User: What surface does this nanobody cover on its target, a UspA domain protein from Nitrosotalea?

Target sequence: MFKHIFVPYDGSNYSKHAFQVALEIATKFGSKITLVTCLFRPPEDESFYISEHIKNMDSLKNNAIIDLARLQEIAKVNKISADVHVMSCNSAVEALTTFANSNKVDLIVMGTRGNTGFKPLLLGSVSIGVSQHATCPILLVK

Starting nanobody: QVQLVETGGGLVQPGGSLRLSCTASGFTFSLYLMTWYRQAPGKQRELVAVISSNGSNTNYTDSVRGRFTISRDNTKNMVYLQMNSLKPEDTAVYYCNVLPYNSWGQGTQVTVSS

The predicted pose of the binder on its target:
């Protein structure tokens, strides 16, 4: 049964709604939650702007840590244990599916789209890829 | 633009009651959980209460459980905090918030003193 819920989080309204759904499920099943934010590294070909990329990555990491800490606090008030992680990723699909498999996640709850989702598509590329490669049930949240 | 306006604070004696209100605008209120936070002088802002988007689930920090009640009215875009059996430790500025917004209203001052 759903004892370990994994919630990919990118700060979009979709991922925030996914967290709210995951929280309700976790309350019902007595689950723990793991929240993960993937931060994409810039391509090596853009090393010409190394100092600006380093500053941007540090800012993005700090913002992600702050946002995840707020979600963790909300889970704690709801009596739900929540672990939070920020990862540097080349591929969100690969990182998220590898993380879920390695940590014995038994439900993934994620948004249908992320920050870069193109509006005419019903699903973003990350949600499609995770759906195709994950080994546990997935709940997609609009 | 998300706007959050807190009202209903004041000065009360220990054991008294207050009802705080929060008017929310600029987002689809019924889709999101709402929270109350408080910040006492010299302290960090702390989460006090959480209510689910449809109002069916509520939770509280241990220090207020049984004394405070969070509620919401999705037809009026309002969230409330009924505070009973108030203690001097409850003295703080109270803020409502929504989880995807990282900005705060002015808050409403609650002072509990004899």
């Amino acid at each position: 049964m759903f004892k370990h819920i994994f919630v990919p989080y990118d700060g979009s309204n979709y991922s925030k709604h996914a967290f709210q759904v995951a929280l309700e499920i976790a309350t019902k099943f007595g689950s723990k939650i793991t929240l993960v934010t993937c931060l994409f590294r810039p391509p090596e070909d853009e090393s010409f702007y190394i100092s600006e990329h380093i500053k941007n990555m540090d800012s993005l990491k700090n913002n992600a840590i702050i946002d995840l800490a707020r979600l963790q606090e909300i889970a704690k008030v709801n009596k739900i244990s929540a672990d939070v992680h920020v990862m540097s990723c080349n591929s969100a699909v690969e990182a998220l599916t590898t993380f879920a498999n390695s940590n014995k996640v038994d439900l993934i709850v994620m948004g249908t789209r992320g920050n870069t989702g193109f509006k005419p598509l019903l699903l973003g590329s990350v949600s499609i890829g995770v759906s195709q490669h994950a080994t546990c049930p997935i709940l997609l949240v609009k | 633009q998300v706007q959050l306006v807190e009202t209903g604070g004041g000065l009360v004696q220990p054991g008294g009651s207050l009802r705080l209100s929060c008017t929310a605008s600029g987002f689809t209120f019924s889709l999101y959980l709402m929270t109350w936070y408080r910040q006492a002088p010299g302290k960090q802002r702390e989460l006090v209460a959480v209510i689910s988007s449809n109002g069916s689930n509520t939770n509280y920090t241990d220090s207020v459980r049984g004394r405070f009640t969070i509620s919401r009215d999705n037809t009026k875009n309002m969230v409330y905090l009924q505070m009973n059996s108030l203690k001097p430790e409850d003295t703080a500025v109270y803020y409502c918030n929504v989880l995807p917004y990282n900005s705060w209203g002015q808050g409403t001052q609650v002072t509990v003193s004899s």

Advisor: It covers a mostly helical face. One stretch of the target presents Lys16, Phe19 and Gln20, and another presents Arg70, Leu71, Glu73, Ile74, Val77 and Asn78, mixing hydrophobic and polar side chains. Numbering is sequential along each chain, with no antibody scheme. All structures and binding effects here are computed estimates, untested by experiment. Each variant is compared with the reference, the best design so far.

User: What about proline in place of Asn59 in CDR2, with arginine in place of Tyr101 in CDR3?

Advisor: Predicted binding is much weaker. In the reference, Asn59 rests against the target's Val77 and hydrogen-bonds to its Asn78, while Tyr101 grazes its Lys16 and Arg70. The variant has no reliable pose. Proline lacks the bonding amide and arginine may repel those positive neighbors, so either could be responsible.

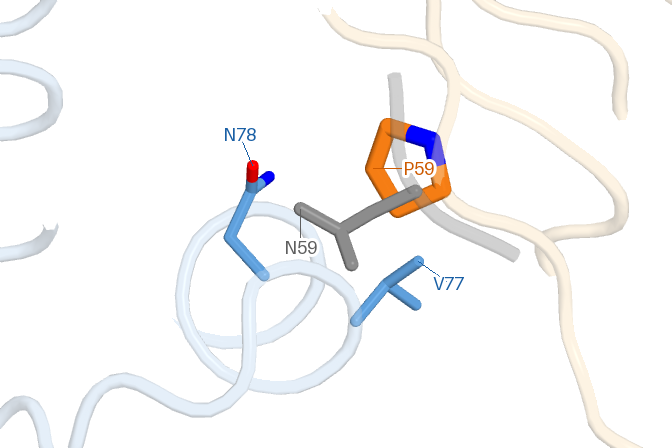
Proline in place of Asn59 near Val77 and Asn78, with the old side chain gray, the new one orange and target residues blue. Dashes in these pictures mark polar contacts in a single prediction; the text goes by what most predictions agree on, which may be fewer bonds.

User: And phenylalanine in place of Tyr32, in CDR1?

Advisor: This is expected to hurt. Tyr32 only brushes the target's Asn13 and Gln20, and the variant cannot be placed with confidence. The missing hydroxyl may suit these polar surroundings, but such light contacts don't explain the loss.

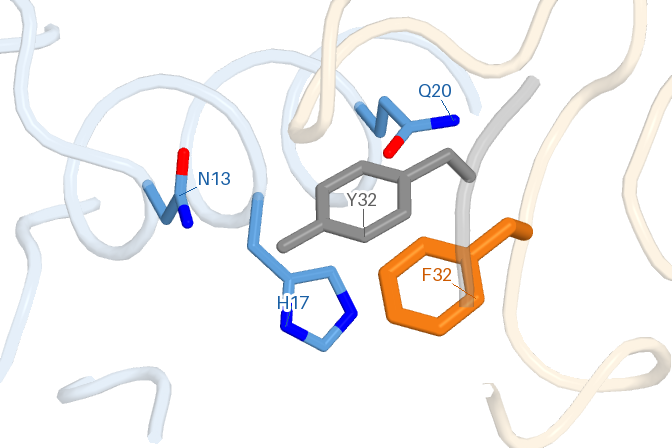
Phenylalanine in place of Tyr32, with the target's Asn13, His17 and Gln20.

User: How does tryptophan in place of Leu33, also in CDR1, fare?

Advisor: It ranks lower. Leu33 lies against the target's Gln20 and bonds to it through the backbone. With tryptophan, the pose is uncertain. Perhaps the larger ring is hard to accommodate with the surrounding loops as they stand.

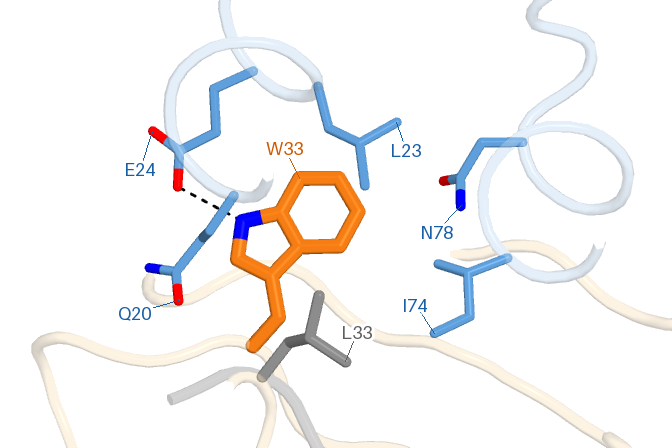
Tryptophan in place of Leu33, with the target's Gln20, Leu23 and Glu24.

User: Suppose there is tyrosine in place of Leu33 and phenylalanine in place of Val50, in CDR2?

Advisor: That variant is far less likely to bind, by the model. Leu33 meets the target's Gln20 and Val50 its Val77, but no dependable arrangement emerges with the aromatic rings. Crowding is plausible, though it can't be pinned on either substitution.

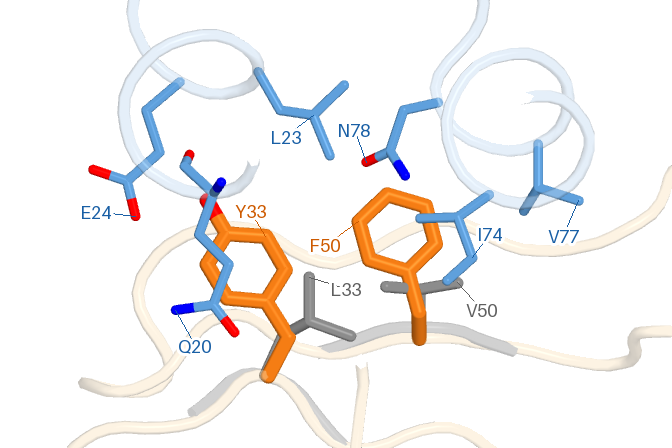
Tyrosine in place of Leu33 and phenylalanine in place of Val50, laid onto the earlier pose near the target's Gln20 and Val77.

User: What about just leucine in place of Val50?

Advisor: It ranks far lower. Valine's contact with the target's Val77 gives way to an uncertain pose. Leucine is also hydrophobic but reaches farther, which suggests that space is tight here.

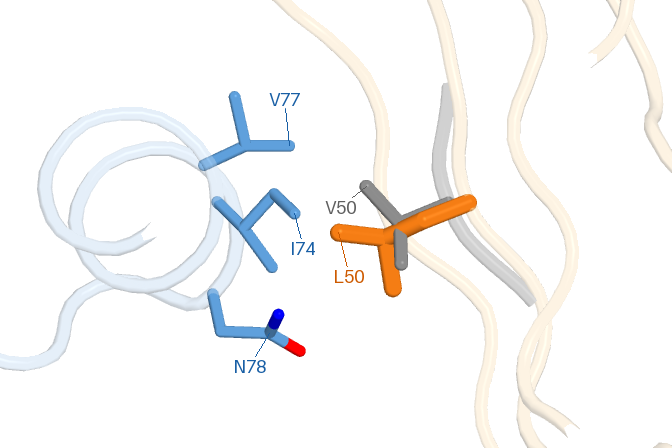
Leucine in place of Val50, with the target's Ile74, Val77 and Asn78.

User: Next, isoleucine in place of Thr35 in CDR1, with proline in place of Tyr101?

Advisor: The pair is expected to hurt badly. Thr35 sits against the target's Ile74, and Tyr101 skims Lys16 and Arg70. The variant finds no convincing pose. Isoleucine might crowd Ile74, or proline might bend CDR3 unfavorably.

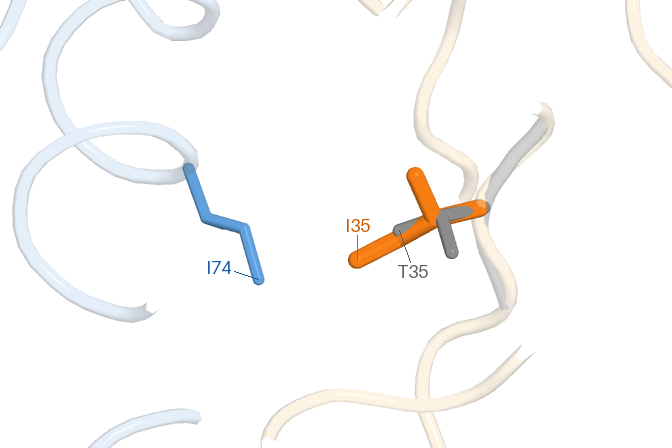
Isoleucine in place of Thr35, laid onto the earlier pose beside the target's Ile74.

User: And isoleucine in place of Val50?

Advisor: This is expected to be a much weaker binder, again without a trustworthy pose. Isoleucine keeps valine's branching and adds only a carbon. Every larger residue tried here fares poorly, so the fit against the target's Val77 probably leaves little spare room.

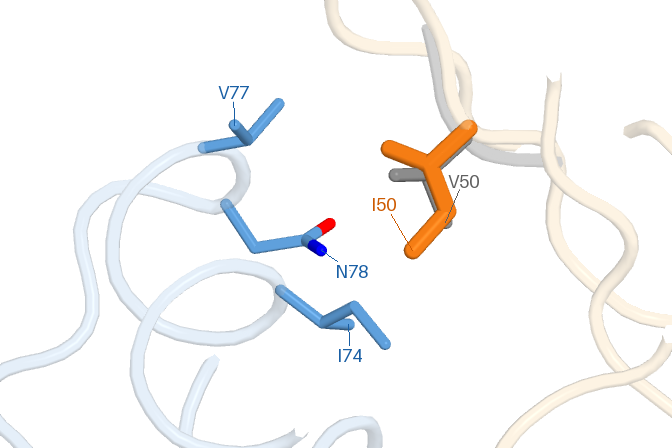
Isoleucine in place of Val50, with the target's Ile74, Val77 and Asn78.

User: In CDR3, what about alanine in place of Leu99 and aspartate in place of Asn102?

Advisor: Predicted binding is far weaker. Leu99 nestles against the target's Phe19 and Leu71, and Asn102 hydrogen-bonds to its Arg70. The variant's placement is unresolved. Aspartate could in principle pair with arginine, so lost hydrophobic bulk is the likelier cause, though neither substitution is isolated.

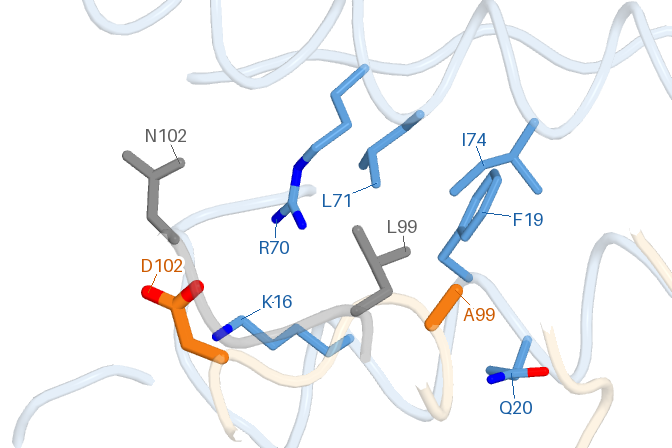
Alanine in place of Leu99 and aspartate in place of Asn102, with the target's Phe19, Arg70 and Leu71.

User: How about glutamate in place of Leu31 in CDR1, with asparagine in place of Ser52 in CDR2?

Advisor: The variant ranks far higher and becomes the reference. Glu31 keeps leucine's backbone bond to the target's Gln20, and now leans on and hydrogen-bonds to His17. Asn52 bonds to the target's Glu24, which serine hardly reached. The binder's Tyr32 also settles against Asn13 and Lys16, while Pro100 loses its backbone bond to Lys16. Both new side chains find polar partners, which plausibly explains the gain, but their shares are unknown.

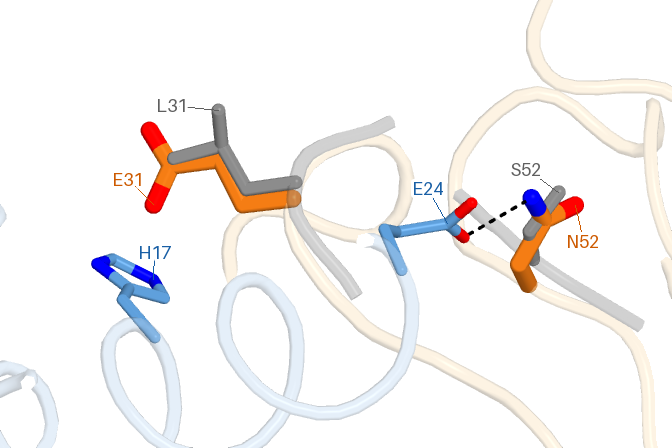
Glutamate in place of Leu31 and asparagine in place of Ser52, with the target's His17 and Glu24.

User: From there, what about leucine in place of Glu31, tryptophan in place of Leu33, and glycine in place of Pro100 in CDR3?

Advisor: Together they are expected to help, and this becomes the reference. Trp33 keeps the backbone bond to the target's Gln20, extends across Leu23 and Glu24, and hydrogen-bonds to Glu24. Pro100 lay against the target's Arg70 and Leu71, whereas Gly100 makes backbone bonds to Lys16 and Arg70. Leu31 holds His17 only through its backbone, and Tyr32 loses its hold on Asn13 and Lys16.

Tryptophan alone ranked lower earlier, so Asn52 or a more flexible CDR3 may let it fit. No single substitution can take the credit.

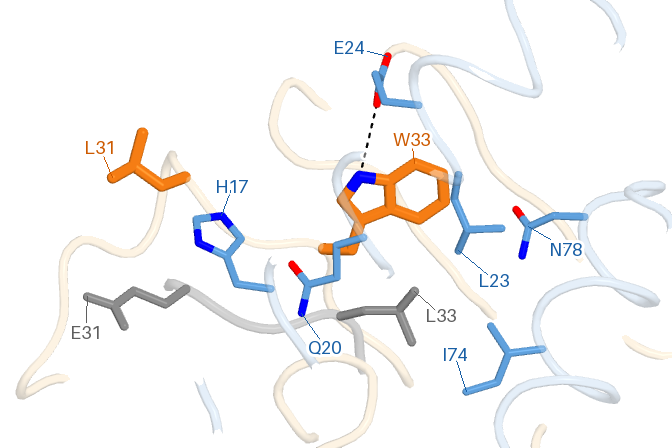
Tryptophan in place of Leu33 and leucine in place of Glu31, with the target's His17, Gln20, Leu23 and Glu24.

User: What happens with isoleucine in place of Asn52, leucine in place of Gly100 and valine in place of Tyr101?

Advisor: This is much less likely to bind, by the model. In the reference, Asn52 bonds to the target's Glu24, Gly100 bonds to Lys16 and Arg70, and Tyr101 lies along Asn13 and Lys16. No clear pose survives. Aliphatic side chains may suit these polar partners poorly, but their effects can't be separated.

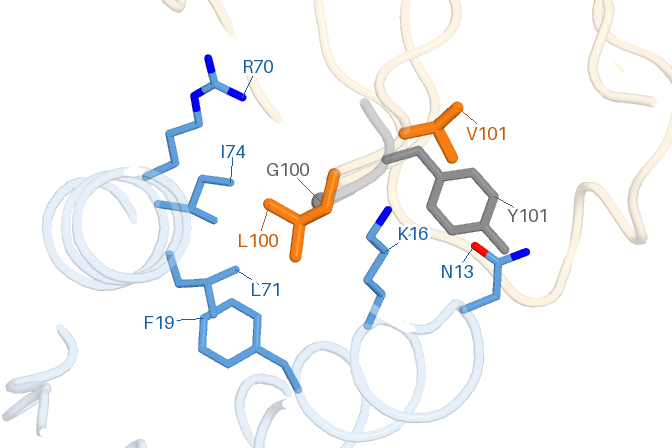
Leucine in place of Gly100 and valine in place of Tyr101, with the target's Asn13, Lys16 and Arg70.

User: And glutamate in place of Leu31, by itself?

Advisor: It is expected to be a stronger binder and is carried forward as the reference. Leucine offered the target's His17 only a backbone bond, while glutamate lies against it and regains the backbone bond to Gln20. Neighboring Tyr32 now hydrogen-bonds to Asn13 and His17 and touches Lys16. Some contacts go, including the bonds from Trp33 to Glu24 and from Leu99 to Gln20. Glutamate seems to seat CDR1 better on this polar patch.

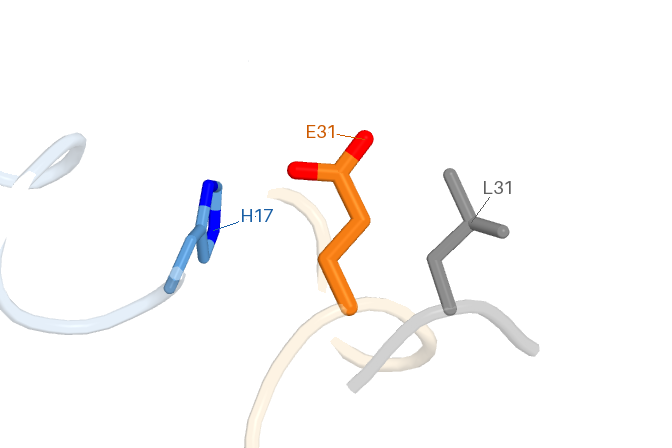
Glutamate in place of Leu31, beside the target's His17.

User: What does serine in place of Leu99 do?

Advisor: It is expected to hurt severely. Leu99 fits among the target's Phe19, Gln20, Leu71 and Ile74, and with serine the pose becomes unreliable. A small polar side chain presumably leaves this largely hydrophobic patch unfilled, consistent with the earlier alanine variant.

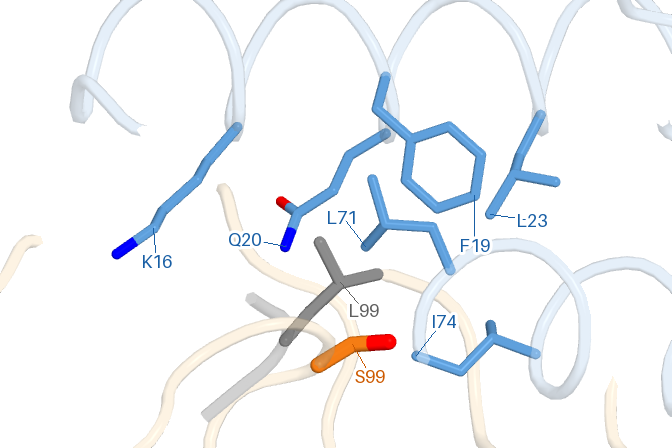
Serine in place of Leu99, with the target's Phe19, Gln20, Leu71 and Ile74.

User: What about tyrosine in place of both Asn52 and Asn102?

Advisor: That ranks much lower. Tyr52 trades the bond to the target's Glu24 for contact with Gln20 and a bond to Asn78. Tyr102 keeps asparagine's bond to the target's Asp67, loses the one to Arg70, and spreads onto Asn63 and Ile66. The binder's Thr35 also leaves Ile74, and Tyr32 leaves Lys16. The rings may shift the nanobody into a poorer fit despite their new contacts.

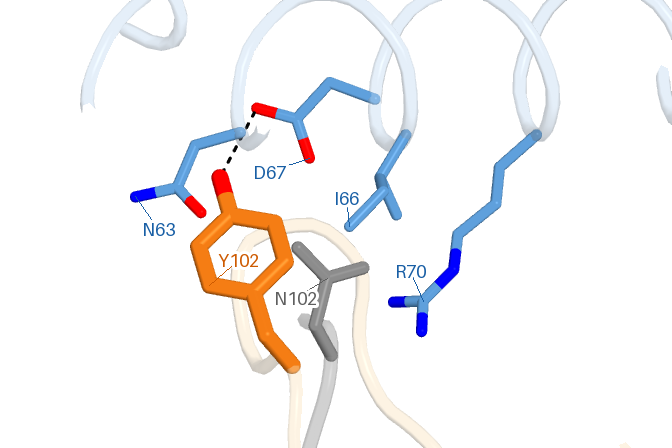
Tyrosine in place of Asn102 near the target's Asn63, Ile66, Asp67 and Arg70, with the old binder laid onto the new pose.

User: And glycine in place of Thr35, with serine in place of Gly100?

Advisor: Predicted binding is substantially weaker. Gly35 has no lasting target contact, whereas threonine met Ile74. Ser100, like the reference's glycine, only grazes Lys16 and Leu71. Although Trp33 regains its bond to Glu24, Glu31 lets go of His17 and Gln20, and Tyr32 loses its bond to Asn13. Either substitution might be unsettling CDR1.

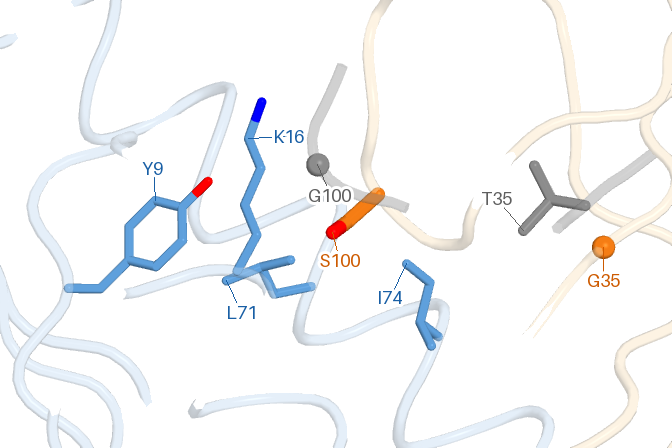
Serine in place of Gly100 and glycine in place of Thr35, with the target's Lys16, Leu71 and Ile74.

User: How about threonine in place of Asn102?

Advisor: Predicted binding is essentially unchanged, and the reference stays. Asparagine hydrogen-bonds to the target's Asp67 and Arg70, while threonine bonds only to Arg70, through the backbone. The Asp67 bond therefore appears dispensable.

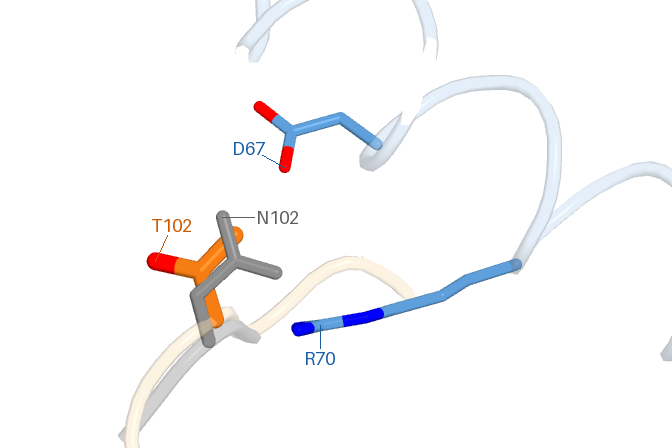
Threonine in place of Asn102, with the target's Asp67 and Arg70.

User: What about serine in place of Glu31 and aspartate in place of Asn52?

Advisor: This is expected to be a weaker binder. Ser31 retains the backbone bond to the target's Gln20 but loses His17. Asp52 makes no stable contact, probably because it cannot donate asparagine's hydrogen bond to Glu24 and shares that residue's negative charge. Either loss could contribute.

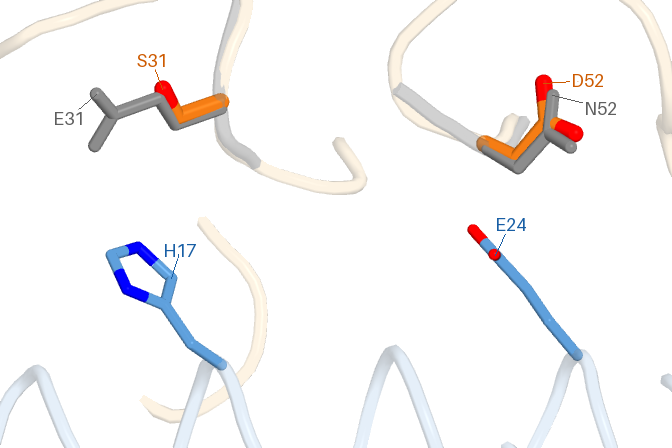
Serine in place of Glu31 and aspartate in place of Asn52, with the target's His17 and Glu24.

User: Which design comes out best overall?

Advisor: The one with glutamate in place of Leu31, tryptophan in place of Leu33, asparagine in place of Ser52 and glycine in place of Pro100. It ranks far higher than the start, and its interface is predicted with confidence.

Final nanobody: QVQLVETGGGLVQPGGSLRLSCTASGFTFSEYWMTWYRQAPGKQRELVAVINSNGSNTNYTDSVRGRFTISRDNTKNMVYLQMNSLKPEDTAVYYCNVLGYNSWGQGTQVTVSS

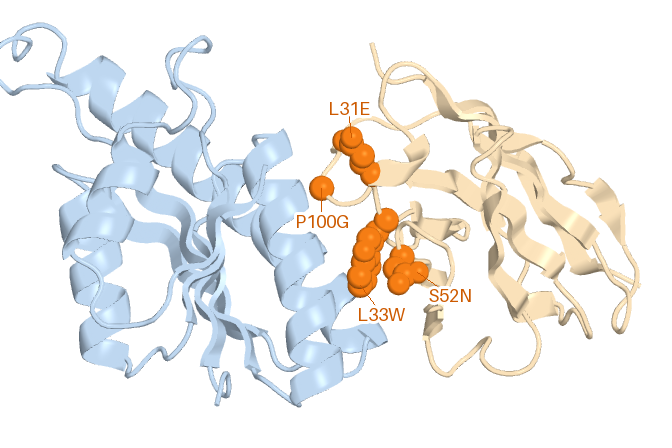
The whole final complex, with the target pale blue, the binder pale orange and side chains that differ from the start as orange spheres.

User: So what does this target want from a binder?

Advisor: The predictions favor a hydrophobic core with well-matched polar edges. The binder's Leu99 covers the target's Phe19, Leu71 and Ile74, with compact Thr35 and Val50 also meeting Ile74. Framework Leu47 lies against Glu73, Ile74 and Val77, and Asn59 bonds to Asn78.

Along the other stretch, they favor glutamate at binder position 31 for His17, tyrosine at 32 for Asn13 and Lys16, and a neutral hydrogen-bond donor, asparagine, at 52 for Glu24. Tryptophan at 33 spans Gln20, Leu23 and Glu24, but is favored only alongside Asn52 and Gly100. Position 102 accepts asparagine or threonine beside Arg70.

They argue against shrinking Leu99, enlarging Val50 or removing Tyr32's hydroxyl. Less certainly, since these came in combinations, they disfavor replacing Thr35, Asn59 or Tyr101, adding bulk to Gly100, or putting an acidic, aliphatic or aromatic side chain at position 52.